User: An arginine on one of the target's strands lies among tyrosines and leucines, with helices alongside. The target is a PqqD family protein from a Gemmatimonadota bacterium, possibly just one domain, and the binder is a nanobody.

Target sequence: MPGETTYTIPDEVLTAQLEGEAVLLDLQTKRYYRLNATAARIWKGVEDRLEPNQIVSALMEEFTVAQTTAQAETERTLRDLRARGLLT

Starting nanobody: QVQLVESGGGLVQAGDSLRLSCAASGLTISDYIMGWFRQAPGREREFVASIFRSGATMYGTDSVKGRFAISRDNAKNTMYLQMNSLKPEDTAVYYCAAAKDIDDIGEFDYWGQGTQVTVSS

Structure prediction before any mutation:
């Protein structure tokens, strides 16, 4: 499934990953974002080239949440990041 | 109309301390994630520190953590960055910024114009 399993971080987006949260710096648009713990973990999964189902598994273990909750949060967060131009 | 105004920058020597202030108007800082960023000439802007609505703090690199302390005074609607043991590498324009904490992803929409900090050896 091309596109569903492939999210890429543009070269101009820099990450400061700190204590389970993150700040993203989009050097092209000059926009800066704070990611909470859940979004930061999803972002880390993309950085590590995990497939979405692997990201869901990581959320379930780290945050002790049900699969359906982790899947919904992962899908929502990835789409929000893409809509902002932070993923392709 | 939102305004963030930095002050407290200047020229200091290595080892000195400096406190930056960010006075906010048009927003209540306790409702926002407040942050400090810096940019040295020829380099990309980098994250220095933030303070969340809860009062929890987050710092950039380990060298900034331990020397710098972010704080806020909600009654004065002002955020601070206490910078101790300053090094020439800390030379930069320092910006304060604000992000709404509504969603899992909050954009820093509001920015000050910056205050110059110069640390000479």
């Amino acid at each position: 499934m091309p596109g569903e399993t492939t999210y890429t971080i543009p070269d101009e987006v820099l990450t400061a990953q700190l204590e389970g949260e993150a700040v993203l710096l989009d050097l092209q648009t000059k926009r800066y974002y704070r990611l909470n713990a859940t979004a930061a973990r999803i972002w880390k999964g993309v950085e590590d080239r995990l497939e979405p189902n692997q990201i869901v598994s990581a959320l379930m273990e780290e945050f002790t949440v049900a699969q359906t909750t982790a899947q919904a949060e992962t899908e929502r967060t990835l789409r929000d990041l893409r809509a902002r131009g932070l993923l392709t | 109309q939102v305004q963030l105004v930095e002050s407290g920058g200047g020229l200091v020597q290595a080892g000195d301390s400096l406190r930056l202030s960010c006075a906010a108007s048009g927003l209540t800082i306790s409702d926002y994630i407040m942050g400090w960023f810096r940019q040295a000439p020829g380099r990309e802007r980098e994250f220095v520190a933030s303070i969340f609505r809860s009062g929890a703090t987050m710092y950039g690199t380990d060298s900034v953590k331990g020397r710098f302390a972010i704080s806020r005074d909600n009654a004065k609607n002002t955020m601070y960055l206490q910078m101790n043991s300053l090094k020439p590498e800390d030379t930069a324009v320092y910006y304060c910024a604000a992000a709404k904490d509504i969603d899992d992803i909050g954009e820093f929409d509001y920015w000050g114009q910056g205050t110059q900090v110069t640390v000479s050896s």

How do they meet?

Expert: That arginine is R34, numbering each chain sequentially rather than by an antibody scheme. The binder's CDR3 runs along the target's Y32 to N36, pairing backbone to backbone, while its framework and CDR2 cover target A16, L18, V23 and L27. All structures and binding effects here are computed, and only experiments could confirm them.

User: What does the CDR3 mutation I105V do?

Expert: It is predicted to bind worse. Isoleucine nestles against target Y33, L35, D80, L81 and R84, whereas the valine candidate has no reliable placement. One carbon shorter, valine probably underfills this pocket.

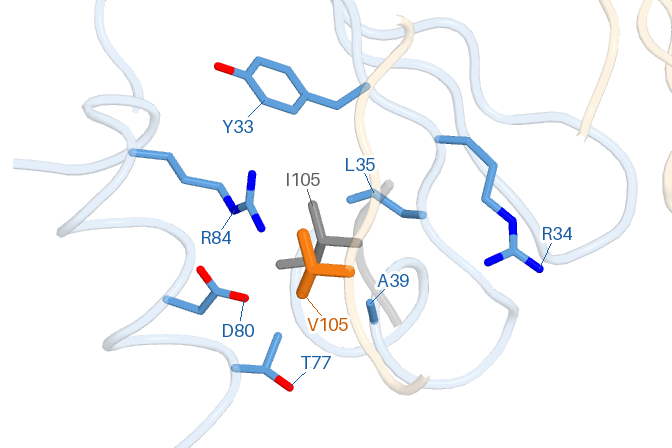
I105V is overlaid on the earlier pose near Y33, L35 and R84, with the old side chain gray, the new orange and target residues blue. The close-ups each come from a single predicted structure, whose polar contacts are dashed; the text goes by what most predictions agree on, which may be fewer bonds.

User: And E107L, also in CDR3?

Expert: Predicted affinity decreases. Glutamate lies against target R31 and Y33 and forms a salt bridge with R31. Leucine cannot pair charges, which may be why its binding position is uncertain.

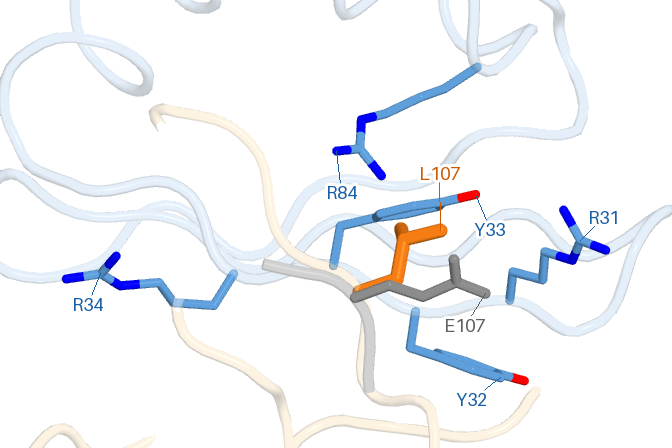
E107L is overlaid on the earlier pose near R31 and Y33.

User: What about R53S, T57S and M58E together in CDR2?

Expert: They bring a predicted gain and enter the best design so far. Position 53 has no lasting contact either way, and 57 loses a faint touch on target E19. M58 rested on target L18, E21 and V23; E58 rests on L18 and E19, hydrogen bonding to the E19 backbone despite their like charges. That bond may help, but no mutation is isolated.

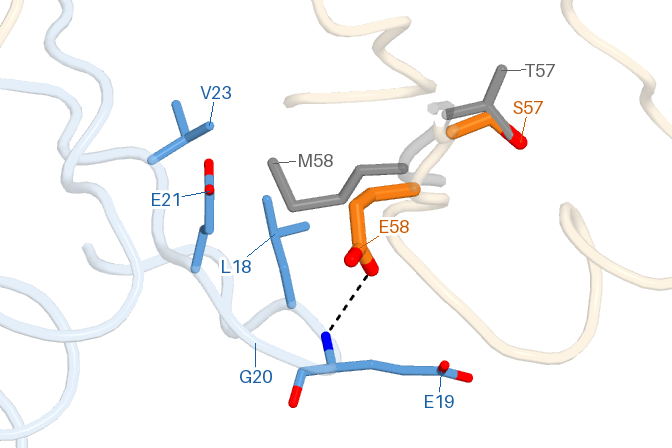
M58E and T57S are shown near L18, E19 and E21.

User: Suppose we add F52Y in CDR2, with D103E and F108Y in CDR3?

Expert: This candidate is expected to be a much weaker binder. F52 met target E21, D103 bonded to the target's R34 backbone, and F108 covered target Y32 to R34. The changes look conservative, yet no dependable pose emerges, and blame cannot be divided.

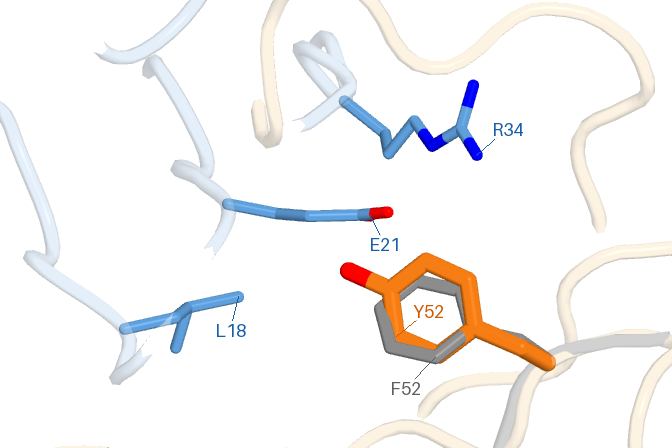
F52Y is overlaid on the earlier pose near L18, E21 and R34.

User: How does D104W in CDR3 fare?

Expert: It gives a predicted loss. Aspartate hydrogen bonds to target N36 and pairs with R76, though close to acidic E73. Tryptophan keeps only the backbone bond and leans on target A39, T77, D80 and L81. Binder I105 loses D80 and L81, suggesting the ring crowds its neighbour, and framework F37 loses target V23.

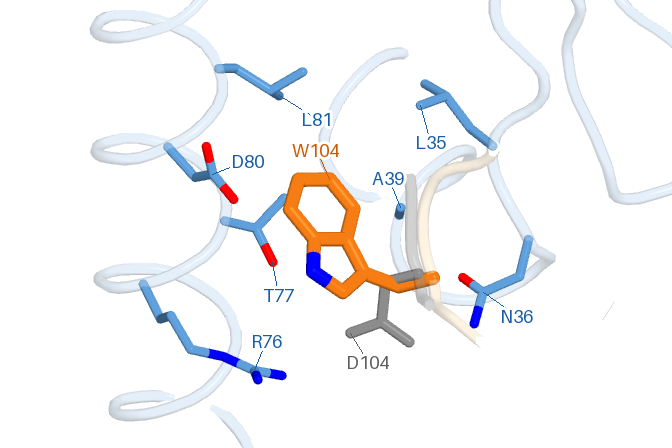
D104W is shown near N36, T77, D80 and L81.

User: What happens with E107T?

Expert: Predicted affinity decreases sharply, and the complex cannot be modelled with confidence. Threonine is polar but short and uncharged, so it presumably cannot replace glutamate's salt bridge to target R31.

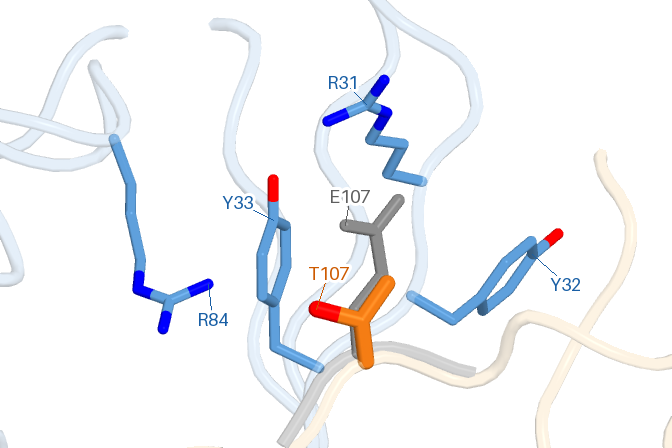
E107T is overlaid on the earlier pose near R31 and Y33.

User: And G106D in CDR3?

Expert: Predicted binding is about unchanged, so glycine stays. G106 pairs its backbone with target R34. This candidate docks differently, with the aspartate making no lasting contact, so it says little about aspartate in the original pose.

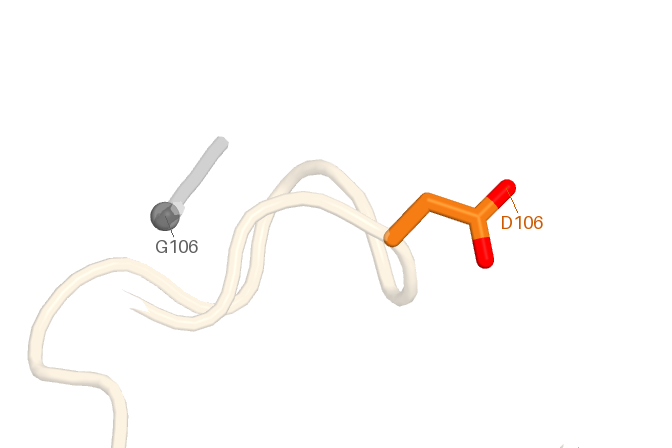
G106D is shown with the old binder laid onto the new pose and no target residue near enough to draw.

User: What does I105Y do?

Expert: It is predicted to bind far worse, with no trustworthy pose. Tyrosine may be too bulky for the pocket by target L35 and L81. Together with valine, this suggests a close fit around isoleucine.

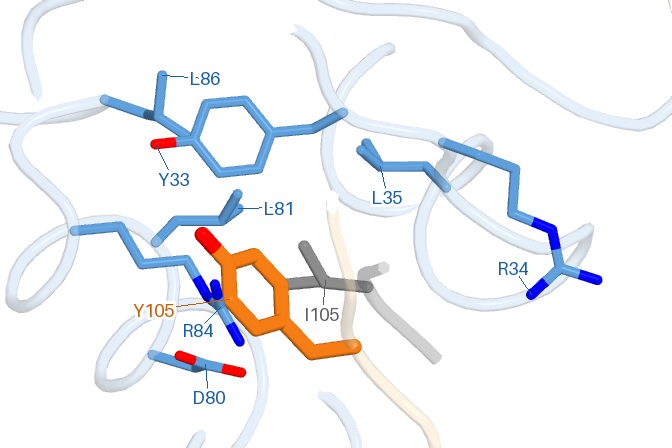
I105Y is overlaid on the earlier pose near Y33, L35 and L81.

User: How about E58K in CDR2, plus D101E and E107H in CDR3?

Expert: The result is a large predicted loss. These positions supplied the bond to target E19's backbone and salt bridges to target R34 and R31, respectively; now the docking is unresolved. Replacing E107 is suspect given the earlier candidates, but the effects cannot be separated.

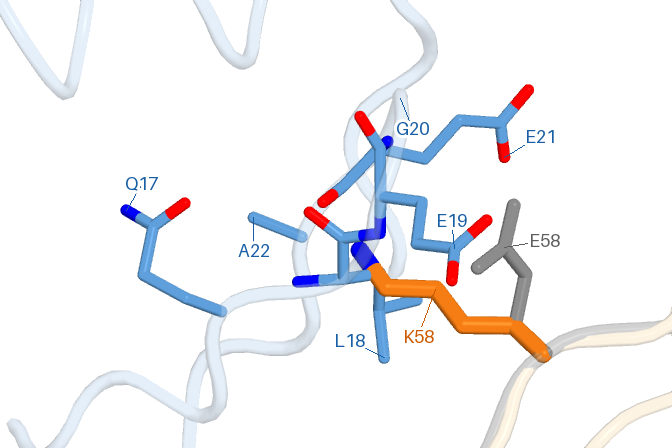
E58K is overlaid on the earlier pose near L18, E19 and E21.

User: What about F52I?

Expert: Predicted affinity increases, making this the best design so far. Phenylalanine lay against target E21, while isoleucine only grazes R34. Binder E58 now meets E21, trading one nearby negative charge for another, and binder D103 loses its bond to the R34 backbone. These contacts do not readily explain the gain.

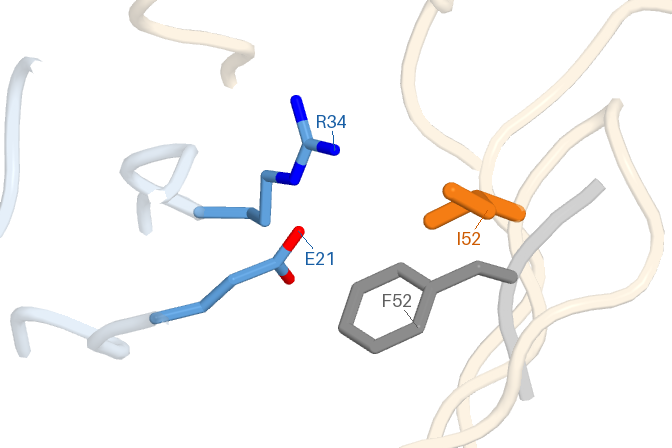
F52I is shown near E21 and R34.

User: And D104Y?

Expert: Expect a much weaker binder. Tyrosine keeps the backbone bond to target N36, lies against R76 and hydrogen bonds to D80, but gives up aspartate's other N36 contacts. Binder E58 also shifts from target E21 to E19. As with tryptophan, added aromatic surface seems a poor trade for a small polar fit.

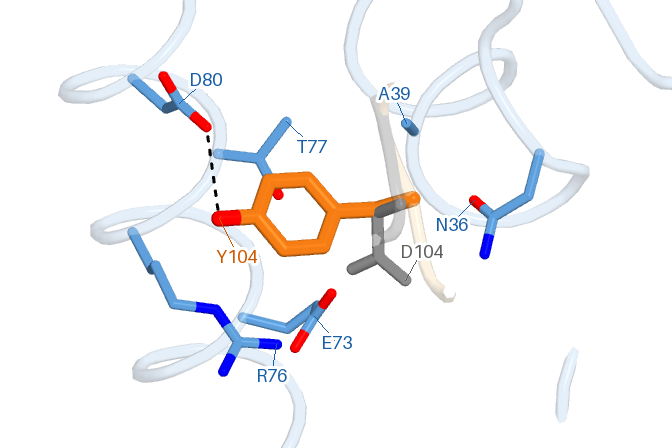
D104Y is shown near N36, R76 and D80.

User: What if D104F, I105V and F108H are combined?

Expert: Predicted binding is far worse, and no pose is convincing. The mutations alter CDR3's hold on target N36, the L35 pocket and Y32 to R34 at once, so none can be singled out.

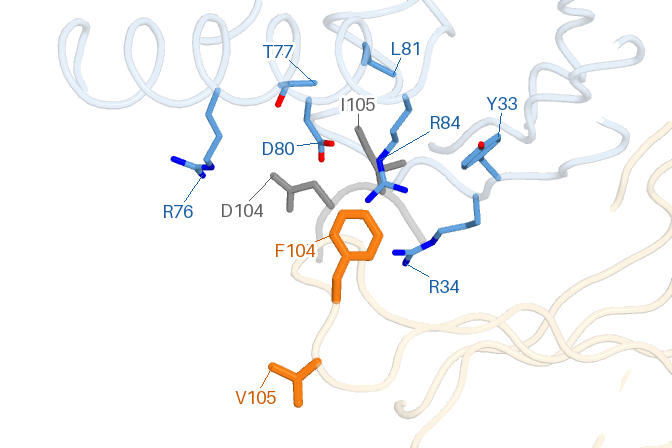
D104F and I105V are overlaid on the earlier pose near Y33, R76 and L81.

User: What does G106D do with I52 present?

Expert: It yields a large predicted gain and joins the best design so far. Aspartate keeps glycine's backbone bond with target R34 and adds a salt bridge to it, the likely benefit, while binder E58 stops packing against target E21. The earlier G106D candidate differs only in having F52, so this mutation appears to depend on its context.

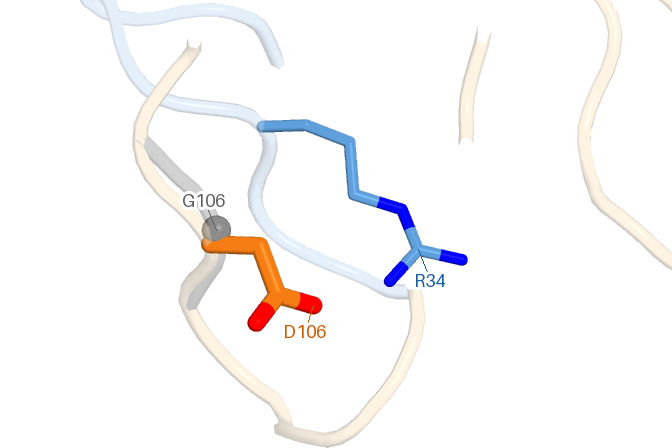
G106D is shown beside R34.

User: How does F108L fare?

Expert: Predicted affinity decreases steeply. Leucine retains the backbone bond and packing with target Y32, but no longer reaches Y33 or R34. Phenylalanine's broad, flat ring probably spans this strand better.

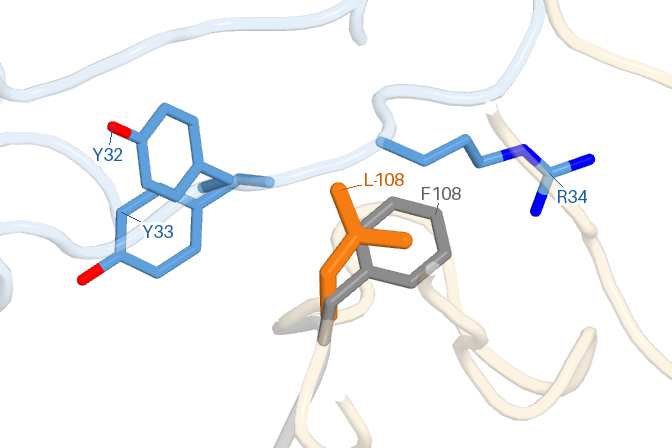
F108L is shown near Y32, Y33 and R34.

User: And E107D?

Expert: It is predicted to bind much worse, with no settled placement. Aspartate keeps the charge but is a carbon shorter, suggesting that pairing with target R31 and lying against Y33 require glutamate's reach too.

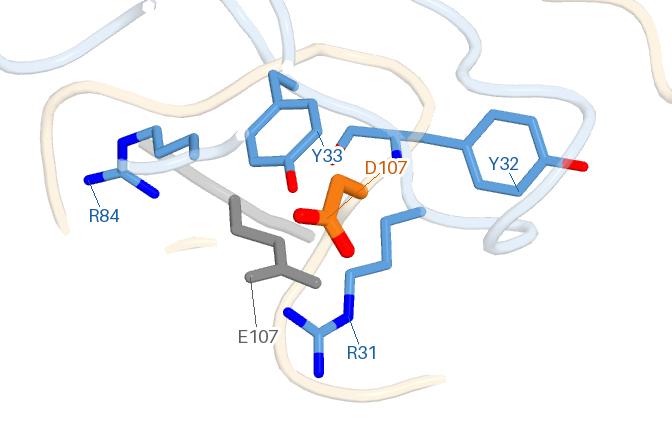
E107D is overlaid on the earlier pose near R31 and Y33.

User: What about I52G?

Expert: Predicted affinity holds roughly level, so isoleucine stays. It only brushes target E21 and R34, and glycine makes no lasting contact. Perhaps F52I helps by removing the ring more than by supplying isoleucine.

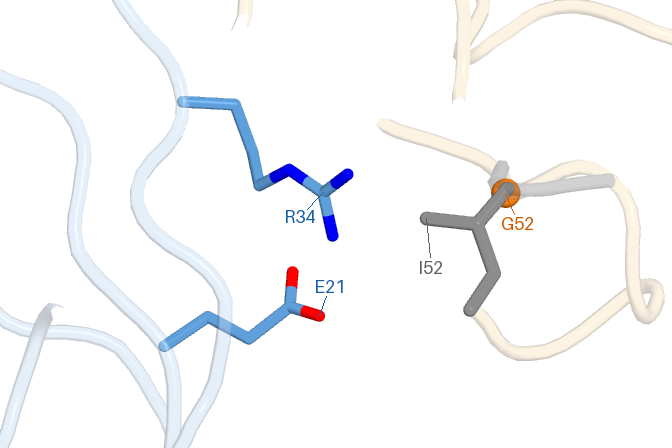
I52G is shown near E21 and R34.

User: Which design is best overall?

Expert: The one carrying F52I, R53S, T57S, M58E and G106D. Its interface is confidently modelled, and it is predicted to bind far better than the start.

Final sequence: QVQLVESGGGLVQAGDSLRLSCAASGLTISDYIMGWFRQAPGREREFVASIISSGASEYGTDSVKGRFAISRDNAKNTMYLQMNSLKPEDTAVYYCAAAKDIDDIDEFDYWGQGTQVTVSS

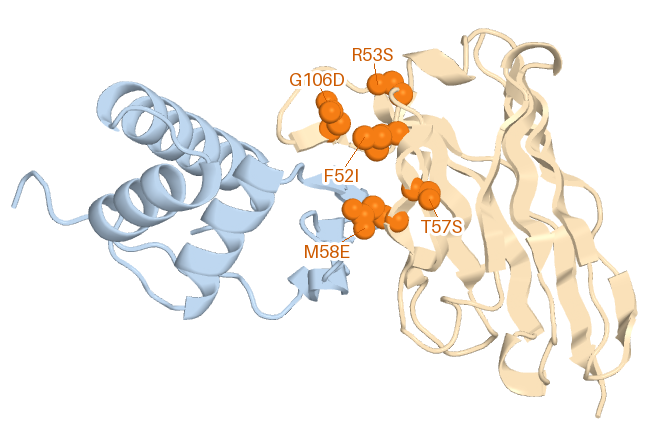
The final complex shows the target in pale blue, the binder in pale orange and the mutated side chains as orange spheres.

User: What does this target want from a binder?

Expert: The predictions favor a CDR3 that pairs its backbone with target Y32, R34 and N36 and offers acids to the arginines: D101 and D106 for R34, E107 for R31, and D104 for R76 and N36. They favor isoleucine at binder 105 for the L35 and L81 pocket, and phenylalanine at 108 across the strand.

Framework F37, F47 and W111 cover target V23, A16 and Y32, though no mutation tests them. In CDR2, the predictions favor a nonaromatic residue at 52 and accommodate E58 beside target E19. They argue against large rings at 104, shrinking or enlarging 105, shortening or neutralizing 107, and leucine at 108.